User: The target is a bacterial VOC family protein: MTSSLRHLSAISLFVEDVAVAKRFYQNVFGAETIFEDEVSAALRFDNFILNLLHVGSAGEIIEPDQPGARNAGSRFQLSVWIDDVDAVCARLAEHGVTLLAGPKDRPWGKRTANFVDPAGHSWEVAQVIATAQN
The starting antibody Fv, numbered sequentially along each chain, is: VH: EVQLLESGGGLVQPGGSLRLSCAASGFTLSNKIMSWVRQAPGKGLEWVSAISDDIPYDYYADSVKGRFTISRDNSKNTLYLQMNSLRAEDTAVYYCARHEYVGGEYDILWGRGTLVTVSS VL: QSVLTQPPSVSAAPGQKVTISCSGSSSNFDLRSVSWYQQLPGTAPKLLIYDSKKRPSGIPDRFSGSKSGTSATLGITGLQTGDEADYYCGTFRFLLLKFVFGGGTKLTVL

In silico complex, binder last:
């Protein structure tokens, strides 16, 4: 293992309902639960651990700061880059995910769609659009 | 059938070293949280060290940091505790433990323990 | 140097009920998920309660757990002489790989 500030090990998302959030990530992302207790669930992604932590317990890891309110708006977005955003959006719809925008082509050369998880955390799915070099 | 078996304990002088082994049978160590827990004579339980494939660092109690090193060899299905610069207060029974969450159920498997005595 | 405080001993008669408390320090411990362990003399500890109130398979329902604020409680009803043991509470923080045990409580069945 290496110690690197450029290697992300975990993302903690603060949620009001851990069970609902856990089911969302299990069903929509296919993430495996590797630990859970009454206030948290840890899910394995290929390259990091997603830690779903009840907002009431957030103080343990962010003190003296406080978690943002549910309706404070987005301050970050998580992105997955995929081969076929339209197919993924169809899968998202099958799981009951309502897209906030897209799928649509963006001026920066990607086809994207975005949604929120049950706790309001922003996600983007994005596909690189083949750009003509000719 | 499913068990953990510690070995490598014994009598050692202060400043000496020992390596404890914990052989797992009936299951594989990979993707398990493994730990060493010790109990000094007549005292309570102390969480000494822990390791997991999912966490990029190992845990050490403050009392053993810099002196003890946890490791595992998944191909040999064996957990290790390297103990250096031993002190009298390290005298204890050392347990190996496996922690597992399966389907929302927590389970812990303990070994029998191995005695380490640090004395002149 | 446990950050979880338990009474050093409790006692009760066979058939009675006893409770054992486990309190977190105020500075850096919430009792998020509490486990309880029974250690009979000369043996490894045995899990009685996890997630503050859940029983593993094989643990009789006369063992119960509860949590309120920064305090957790193990309840034992219908005491038997075989329940005489040391009892430990503990809590685990997965991302830290850190487990903290309470100091232990010796139960004497009179």
């Amino acid at each position: 293992m290496t110690s690197s500030l450029r290697h992300l090990s975990a993302i903690s998302l603060f949620v009001e309902d851990v069970a609902v959030a856990k089911r969302f990530y299990q069903n929509v992302f296919g993430a495996e639960t590797i630990f859970e207790d009454e206030v948290s669930a840890a899910l394995r992604f290929d390259n990091f651990i997603l830690n779903l932590l009840h907002v009431g317990s957030a103080g343990e890891i962010i003190e003296p700061d406080q978690p943002g309110a549910r309706n404070a708006g987005s301050r970050f977005q998580l992105s997955v880059w995929i081969d076929d955003v339209d197919a993924v959006c169809a899968r998202l719809a099958e799981h009951g995910v309502t897209l906030l925008a897209g799928p649509k082509d963006r001026p920066w050369g990607k086809r994207t769609a975005n949604f929120v998880d049950p706790a309001g955390h922003s996600w983007e799915v994005a596909q690189v659009i083949a750009t003509a070099q000719n | 059938e499913v068990q953990l078996l510690e070995s490598g304990g014994g009598l050692v002088q202060p400043g000496g070293s020992l390596r404890l082994s914990c052989a797992a049978s009936g299951f594989t160590l990979s993707n398990k949280i493994m730990s060493w827990v010790r109990q000094a004579p007549g005292k309570g339980l102390e969480w000494v060290s822990a390791i997991s494939d999912d966490i990029p660092y190992d845990y050490y109690a403050d009392s053993v940091k810099g002196r003890f090193t946890i490791s595992r060899d998944n191909s040999k299905n064996t957990l290790y505790l390297q103990m250096n610069s031993l002190r009298a207060e390290d005298t204890a029974v050392y347990y190996c433990a496996r922690h597992e969450y399966v389907g929302g159920e927590y389970d812990i498997l303990w070994g029998r323990g191995t005695l380490v005595t640090v004395s002149s | 140097q446990s950050v979880l405080t338990q009474p050093p001993s409790v006692s009760a008669a066979p058939g009675q009920k006893v409770t054992i408390s486990c309190s977190g320090s105020s500075s850096n411990f919430d009792l998020r998920s509490v486990s309880w362990y029974q250690q009979l003399p000369g043996t490894a500890p045995k899990l009685l309660i996890y997630d503050s109130k859940k029983r593993p398979s094989g643990i009789p329902d006369r063992f119960s757990g509860s949590k309120s604020g920064t305090s957790a409680t193990l309840g034992i009803t219908g005491l038997q002489t075989g329940d005489e043991a040391d009892y430990y509470c503990g809590t685990f923080r997965f991302l830290l790989l850190k487990f903290v045990f309470g100091g232990g409580t010796k139960l004497t069945v009179l």

Reply: All structures and binding outcomes here are computed predictions, not laboratory measurements.

User: The first mutant pairs heavy D53F with light F92L. The start has no reliable pose, so the old contacts are unknown. What are these swaps likely to do to binding?

Reply: Likely diminish it. The mutant has no reliable pose either, so contacts offer no explanation. The start remains the incumbent, the design to beat.

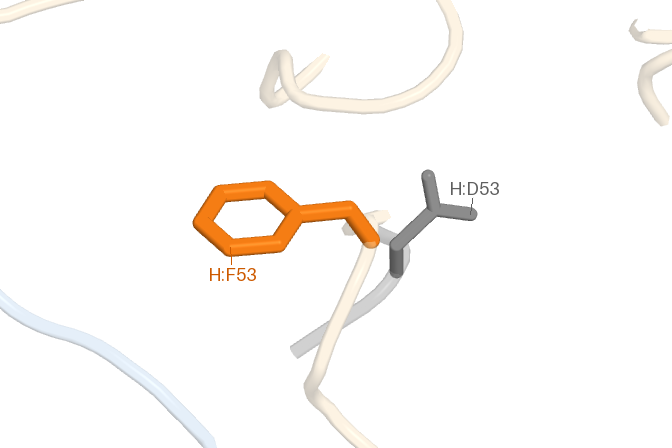
Heavy D53F, with the old binder laid onto the new pose, shows the old side chain in gray and the new in orange, with no target residue near enough to draw in blue. These views use one predicted model apiece and draw its polar contacts as dashes; only those that persist from model to model count as bonds in the text.

User: Does heavy D54A with light S52K, each in its chain's second CDR, improve binding, or is it a liability?

Reply: It's a predicted liability. The pair makes the binder more positive, but its placement stays uncertain and the cause is unclear.

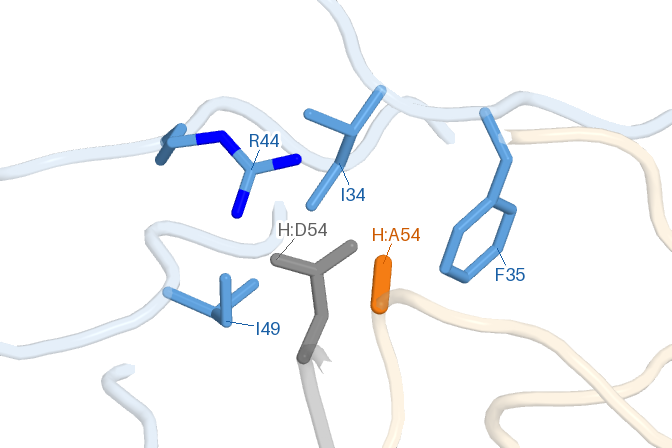
Heavy D54A is shown with target Ile34, Phe35, Arg44 and Ile49.

User: Does heavy I55V in CDR-H2 with light F94L in CDR-L3 leave binding intact?

Reply: No, it's expected to impair binding. Both swaps shrink hydrophobic side chains, though without a settled pose, lost packing is only a guess.

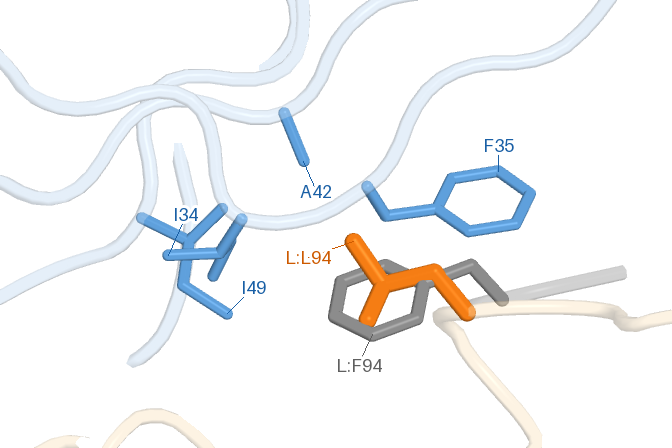
Light F94L is shown with target Ile34, Phe35, Ala42 and Ile49.

User: Classify the effect of heavy H99K, at the base of CDR-H3, on affinity: enhancing, neutral, or detrimental?

Reply: Strongly enhancing, in the prediction. A credible pose emerges, with heavy Lys99 just grazing target Phe35. So slight a contact cannot explain the gain; lysine may instead shape the loop or complement this acidic target's charge. This mutant becomes the incumbent.

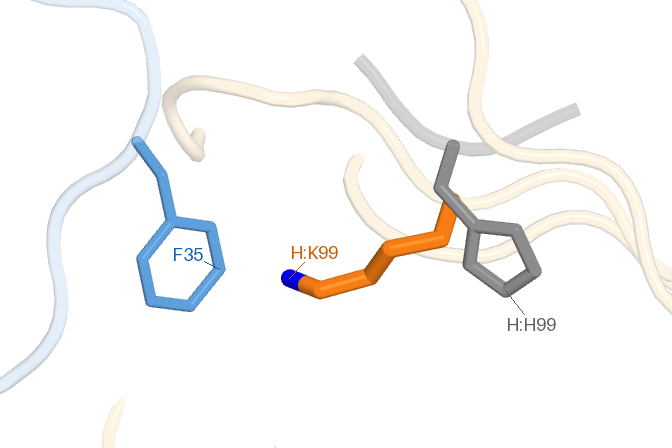
Heavy H99K is shown with target Phe35.

User: Light Arg32 rests against target Asp37 and Val39 and forms salt bridges with Asp37 and Glu60, while light Leu95 meets target Asn51. Imagine the incumbent with only light R32I and L95F added. How would affinity compare?

Reply: Predicted affinity is much lower, and the pose becomes uncertain. Isoleucine cannot pair with those acids, a plausible cause, though the bulkier Phe95 may contribute.

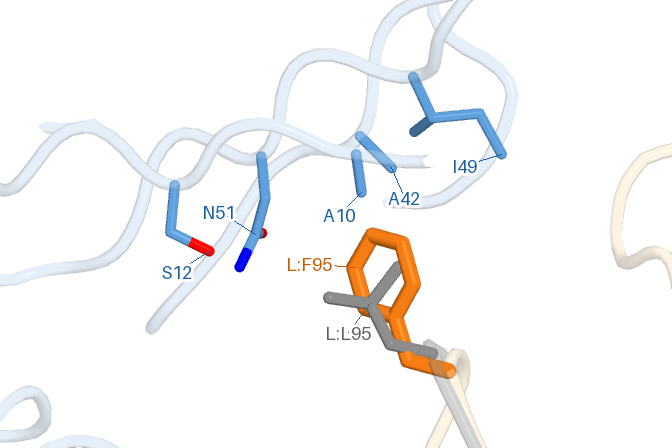
Light L95F is shown with target Ala10, Ser12, Ala42, Ile49 and Asn51.

User: Light Phe92 in CDR-L3 lies against target Phe35. What's light F92R likely to do to binding?

Reply: Likely diminish it sharply, leaving no dependable pose. A flexible, charged side chain probably makes a poor substitute for ring-to-ring packing here.

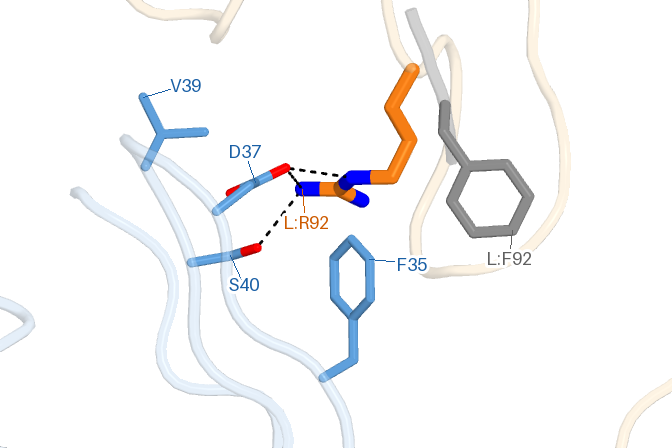
Light F92R is shown with target Phe35, Asp37, Val39 and Ser40.

User: Heavy Pro56 in CDR-H2 only brushes target Ser9. Does heavy P56I improve binding, or is it a liability?

Reply: It's a major predicted liability, and the binder loses its clear placement. The faint contact explains little; proline may be holding the loop in shape.

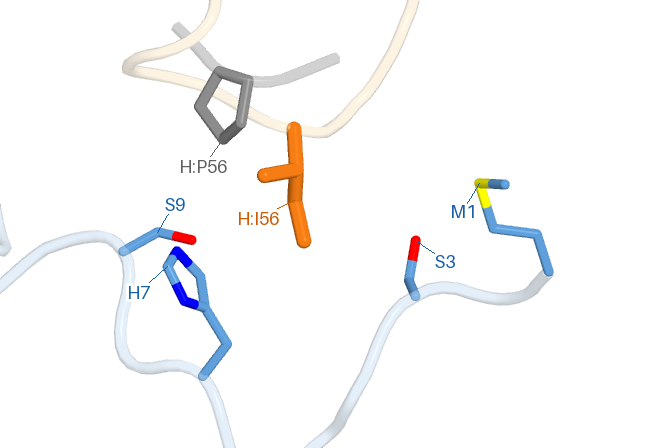
Heavy P56I is shown with target Met1, Ser3, His7 and Ser9.

User: Heavy Tyr101 leans on target Ile34. Light Ser33 sits against target Asp37 and Glu38, hydrogen bonding to the latter's backbone. Does heavy Y101G with light S33L leave binding intact?

Reply: No, modelled binding is severely impaired, with no trustworthy pose. Glycine may loosen CDR-H3, or leucine may crowd a polar spot; their effects cannot be separated.

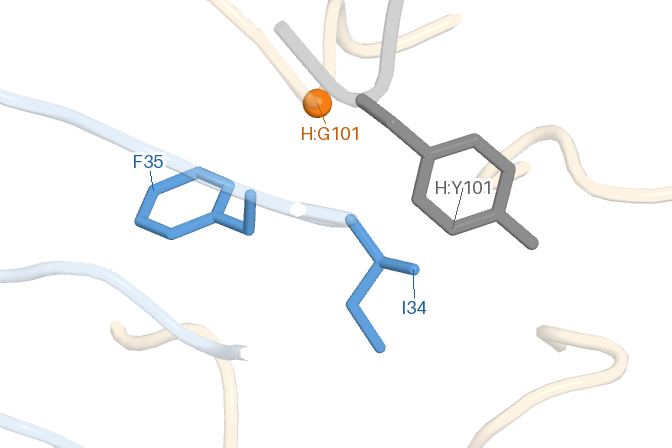
Heavy Y101G is shown with target Ile34 and Phe35.

User: Heavy Tyr57 touches target Ser3 and hydrogen bonds to its backbone, and light Arg93 forms a salt bridge with target Glu60. Is heavy Y57F with light R93H enhancing, neutral, or detrimental?

Reply: Highly detrimental, as computed, and the pose is unresolved. Phenylalanine lacks the hydroxyl, and histidine is shorter than arginine and mostly uncharged, so either swap could remove a polar anchor.

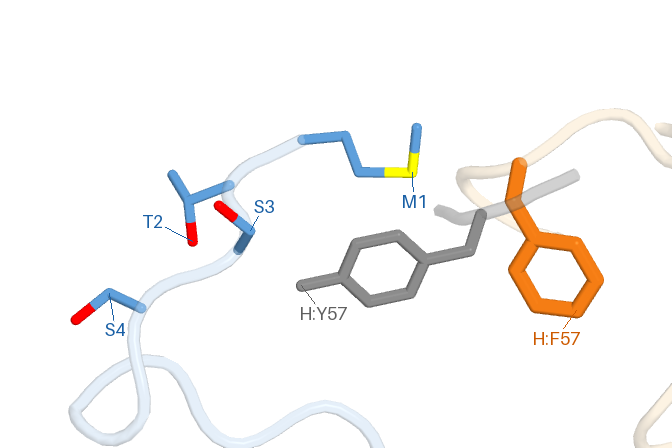
Heavy Y57F is shown with target Met1, Thr2, Ser3 and Ser4.

User: Heavy Asp54 contacts target Ile34 and forms a salt bridge with target Arg44, while light Phe29 skims target Glu60. Imagine adding only heavy D54Y and light F29K. How would affinity compare?

Reply: Predicted affinity is higher, and both swaps join H99K in the incumbent. Heavy Tyr54 gives up the salt bridge but lies against target Ile34 and Arg44. Light Lys29 makes no consistent contact in this model.

Elsewhere, light Asp51 gains a hydrogen bond to the backbone of target Glu38, and light Asn28 loses one to target Glu63. Light Asp30 and Asp51 also come near the like charges of target Glu60 and Glu38, respectively. Tyrosine's broad face or lysine's charge near acids could outweigh those costs, but neither swap is isolated.

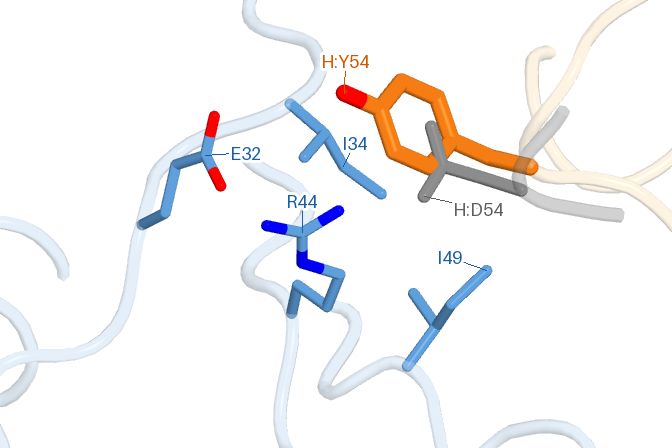
Heavy D54Y is shown with target Glu32, Ile34, Arg44 and Ile49.

User: Light Ser33 in CDR-L1 still nestles against target Asp37 and Glu38. What's light S33N likely to do to binding?

Reply: Likely diminish it greatly, with no convincing pose left. Asparagine is polar but larger than serine, which suggests that space is tight. That also fits the earlier mutant with leucine here.

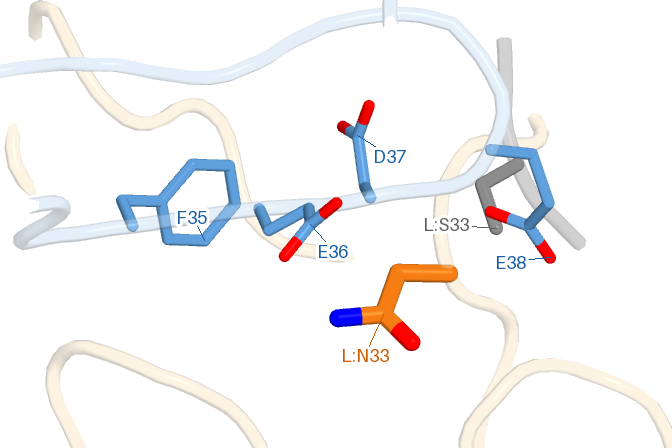
Light S33N is shown with target Phe35, Glu36, Asp37 and Glu38.

User: Heavy Tyr101 contacts target Ile34 and shares a backbone-to-backbone hydrogen bond with target Glu36. Light Lys98 has no regular target partner. Does heavy Y101S with light K98A improve binding, or is it a liability?

Reply: It improves predicted binding, so the incumbent takes both swaps. Heavy Ser101 keeps the backbone bond and now meets target Phe35, while light Ala98 makes no stable contact. Light Asp30 settles against target Gly56 with a backbone hydrogen bond, light Arg93 gains packing against target Glu60, and the like-charge approaches disappear.

A smaller residue at heavy 101 may let the binder seat better, with serine avoiding glycine's floppiness, but K98A could also act indirectly.

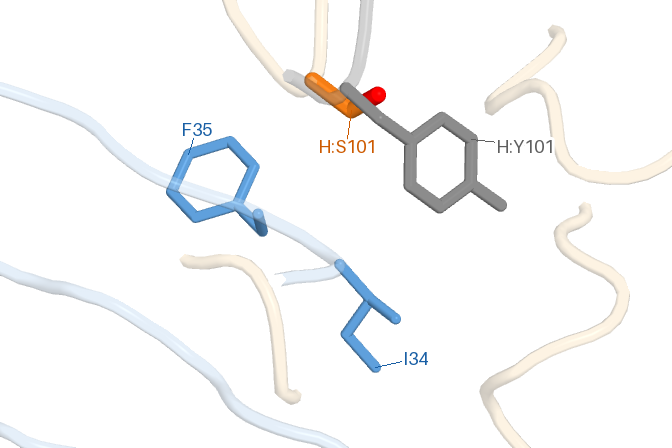
Heavy Y101S is shown with target Ile34 and Phe35.

User: In CDR-H3, Val102 spans target Thr33, Ile34 and Phe35, while Ile108 has no persistent target contact. Do heavy V102L and I108V leave binding intact?

Reply: No, they're predicted to impair it. Heavy Leu102 keeps target Thr33 and Phe35 but loses Ile34. New hydrogen bonds, from the light Asp30 backbone to target Ser57 and from light Ser33 to the target Glu38 backbone, do not compensate. Leucine may fit this strand less well, or Val108 may alter the loop's support.

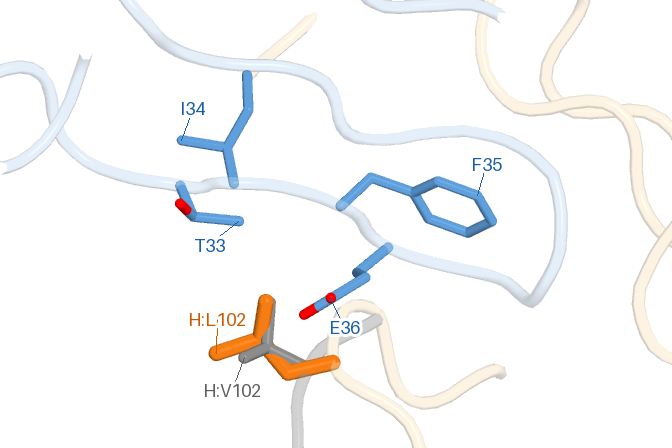
Heavy V102L is shown with target Thr33, Ile34, Phe35 and Glu36.

User: Light Asp30 touches target Gly56, their backbones hydrogen bonded, and heavy Val102 covers the same strand as before. Imagine the incumbent with only heavy V102L and light D30P added. How would affinity compare?

Reply: Computed affinity is much lower. Heavy Leu102 retains target Thr33, Ile34 and Phe35 this time, and light Ser33 gains hydrogen bonds to target Glu38, but light Pro30 only grazes target Gly56 and Ser57. Proline lacks an amide hydrogen and restricts the backbone, which plausibly costs the Gly56 bond. Neither swap is tested alone, so the blame is uncertain.

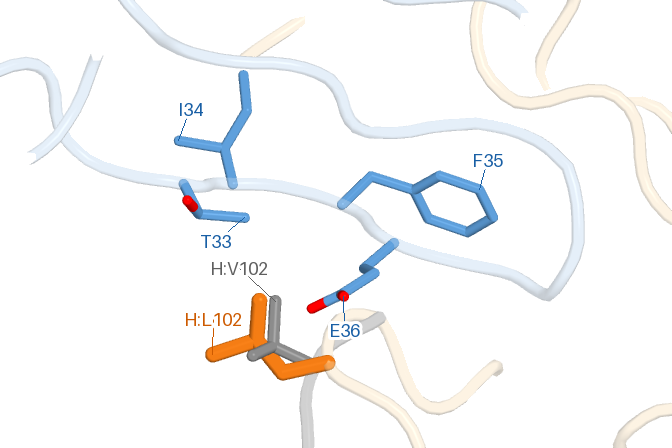
Heavy V102L in this mutant is shown with target Thr33, Ile34, Phe35 and Glu36.

User: Heavy Tyr106 in CDR-H3 has no consistent target contact. Classify heavy Y106H: enhancing, neutral, or detrimental?

Reply: Detrimental, by prediction. Heavy His106 brushes target Glu36 and Asp37, and heavy Ile33 gains contact with target Phe35. These contacts don't account for the decline.

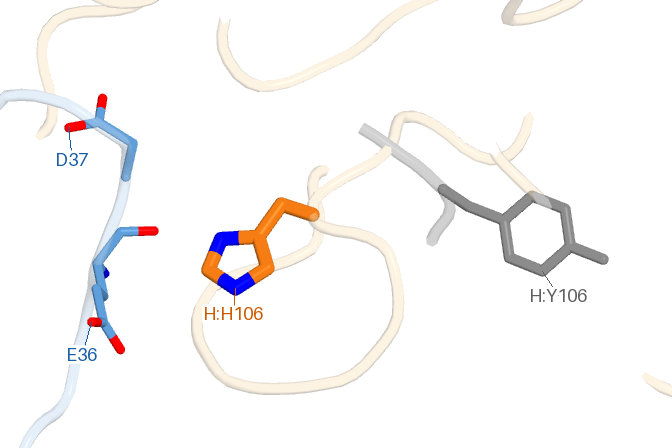
Heavy Y106H is shown with target Glu36 and Asp37, the old binder laid onto the new pose.

User: Which design is best overall?

Reply: The one carrying heavy D54Y, H99K and Y101S with light F29K and K98A. It is predicted to bind far better than the start, with moderate confidence in its interface.
Its sequence is: VH: EVQLLESGGGLVQPGGSLRLSCAASGFTLSNKIMSWVRQAPGKGLEWVSAISDYIPYDYYADSVKGRFTISRDNSKNTLYLQMNSLRAEDTAVYYCARKESVGGEYDILWGRGTLVTVSS VL: QSVLTQPPSVSAAPGQKVTISCSGSSSNKDLRSVSWYQQLPGTAPKLLIYDSKKRPSGIPDRFSGSKSGTSATLGITGLQTGDEADYYCGTFRFLLLAFVFGGGTKLTVL

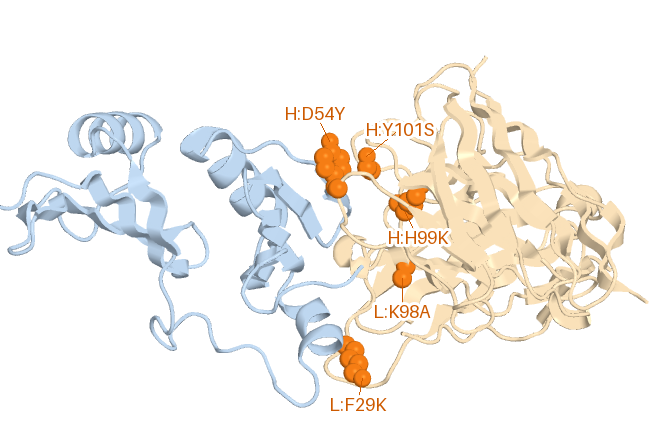
The final complex shows the target in pale blue and the binder in pale orange, with side chains that differ from the start as orange spheres.

User: What does this target want from a binder?

Reply: The predictions favor hydrophobic and aromatic cover for target Ile34 and Phe35, supplied by heavy Tyr54 and Val102 and light Phe92 and Phe94. Beside them, the small heavy Ser101 pairs its backbone with target Glu36, and light Leu95 rests on target Ala10 and Asn51.

Around that patch, they favor positive side chains facing the target's acids: light Arg32 and Arg93 at Glu60, light framework Lys67 at Glu38 and, in the final model, light Lys29 at Glu63. Compact polar residues, light Ser33, Asp51 and Ser52, suit target Glu38, and light position 30 appears to need a backbone that can bond with target Gly56. Heavy Lys99 and Pro56 are favored too, despite little direct contact.

The clearest things to avoid, from single swaps, are arginine at light 92, extra bulk at light 33, isoleucine at heavy 56 and, less severely, histidine at heavy 106. With less certainty, the paired swaps argue against removing those light-chain arginines, placing proline at light 30 or lengthening heavy Val102 to leucine.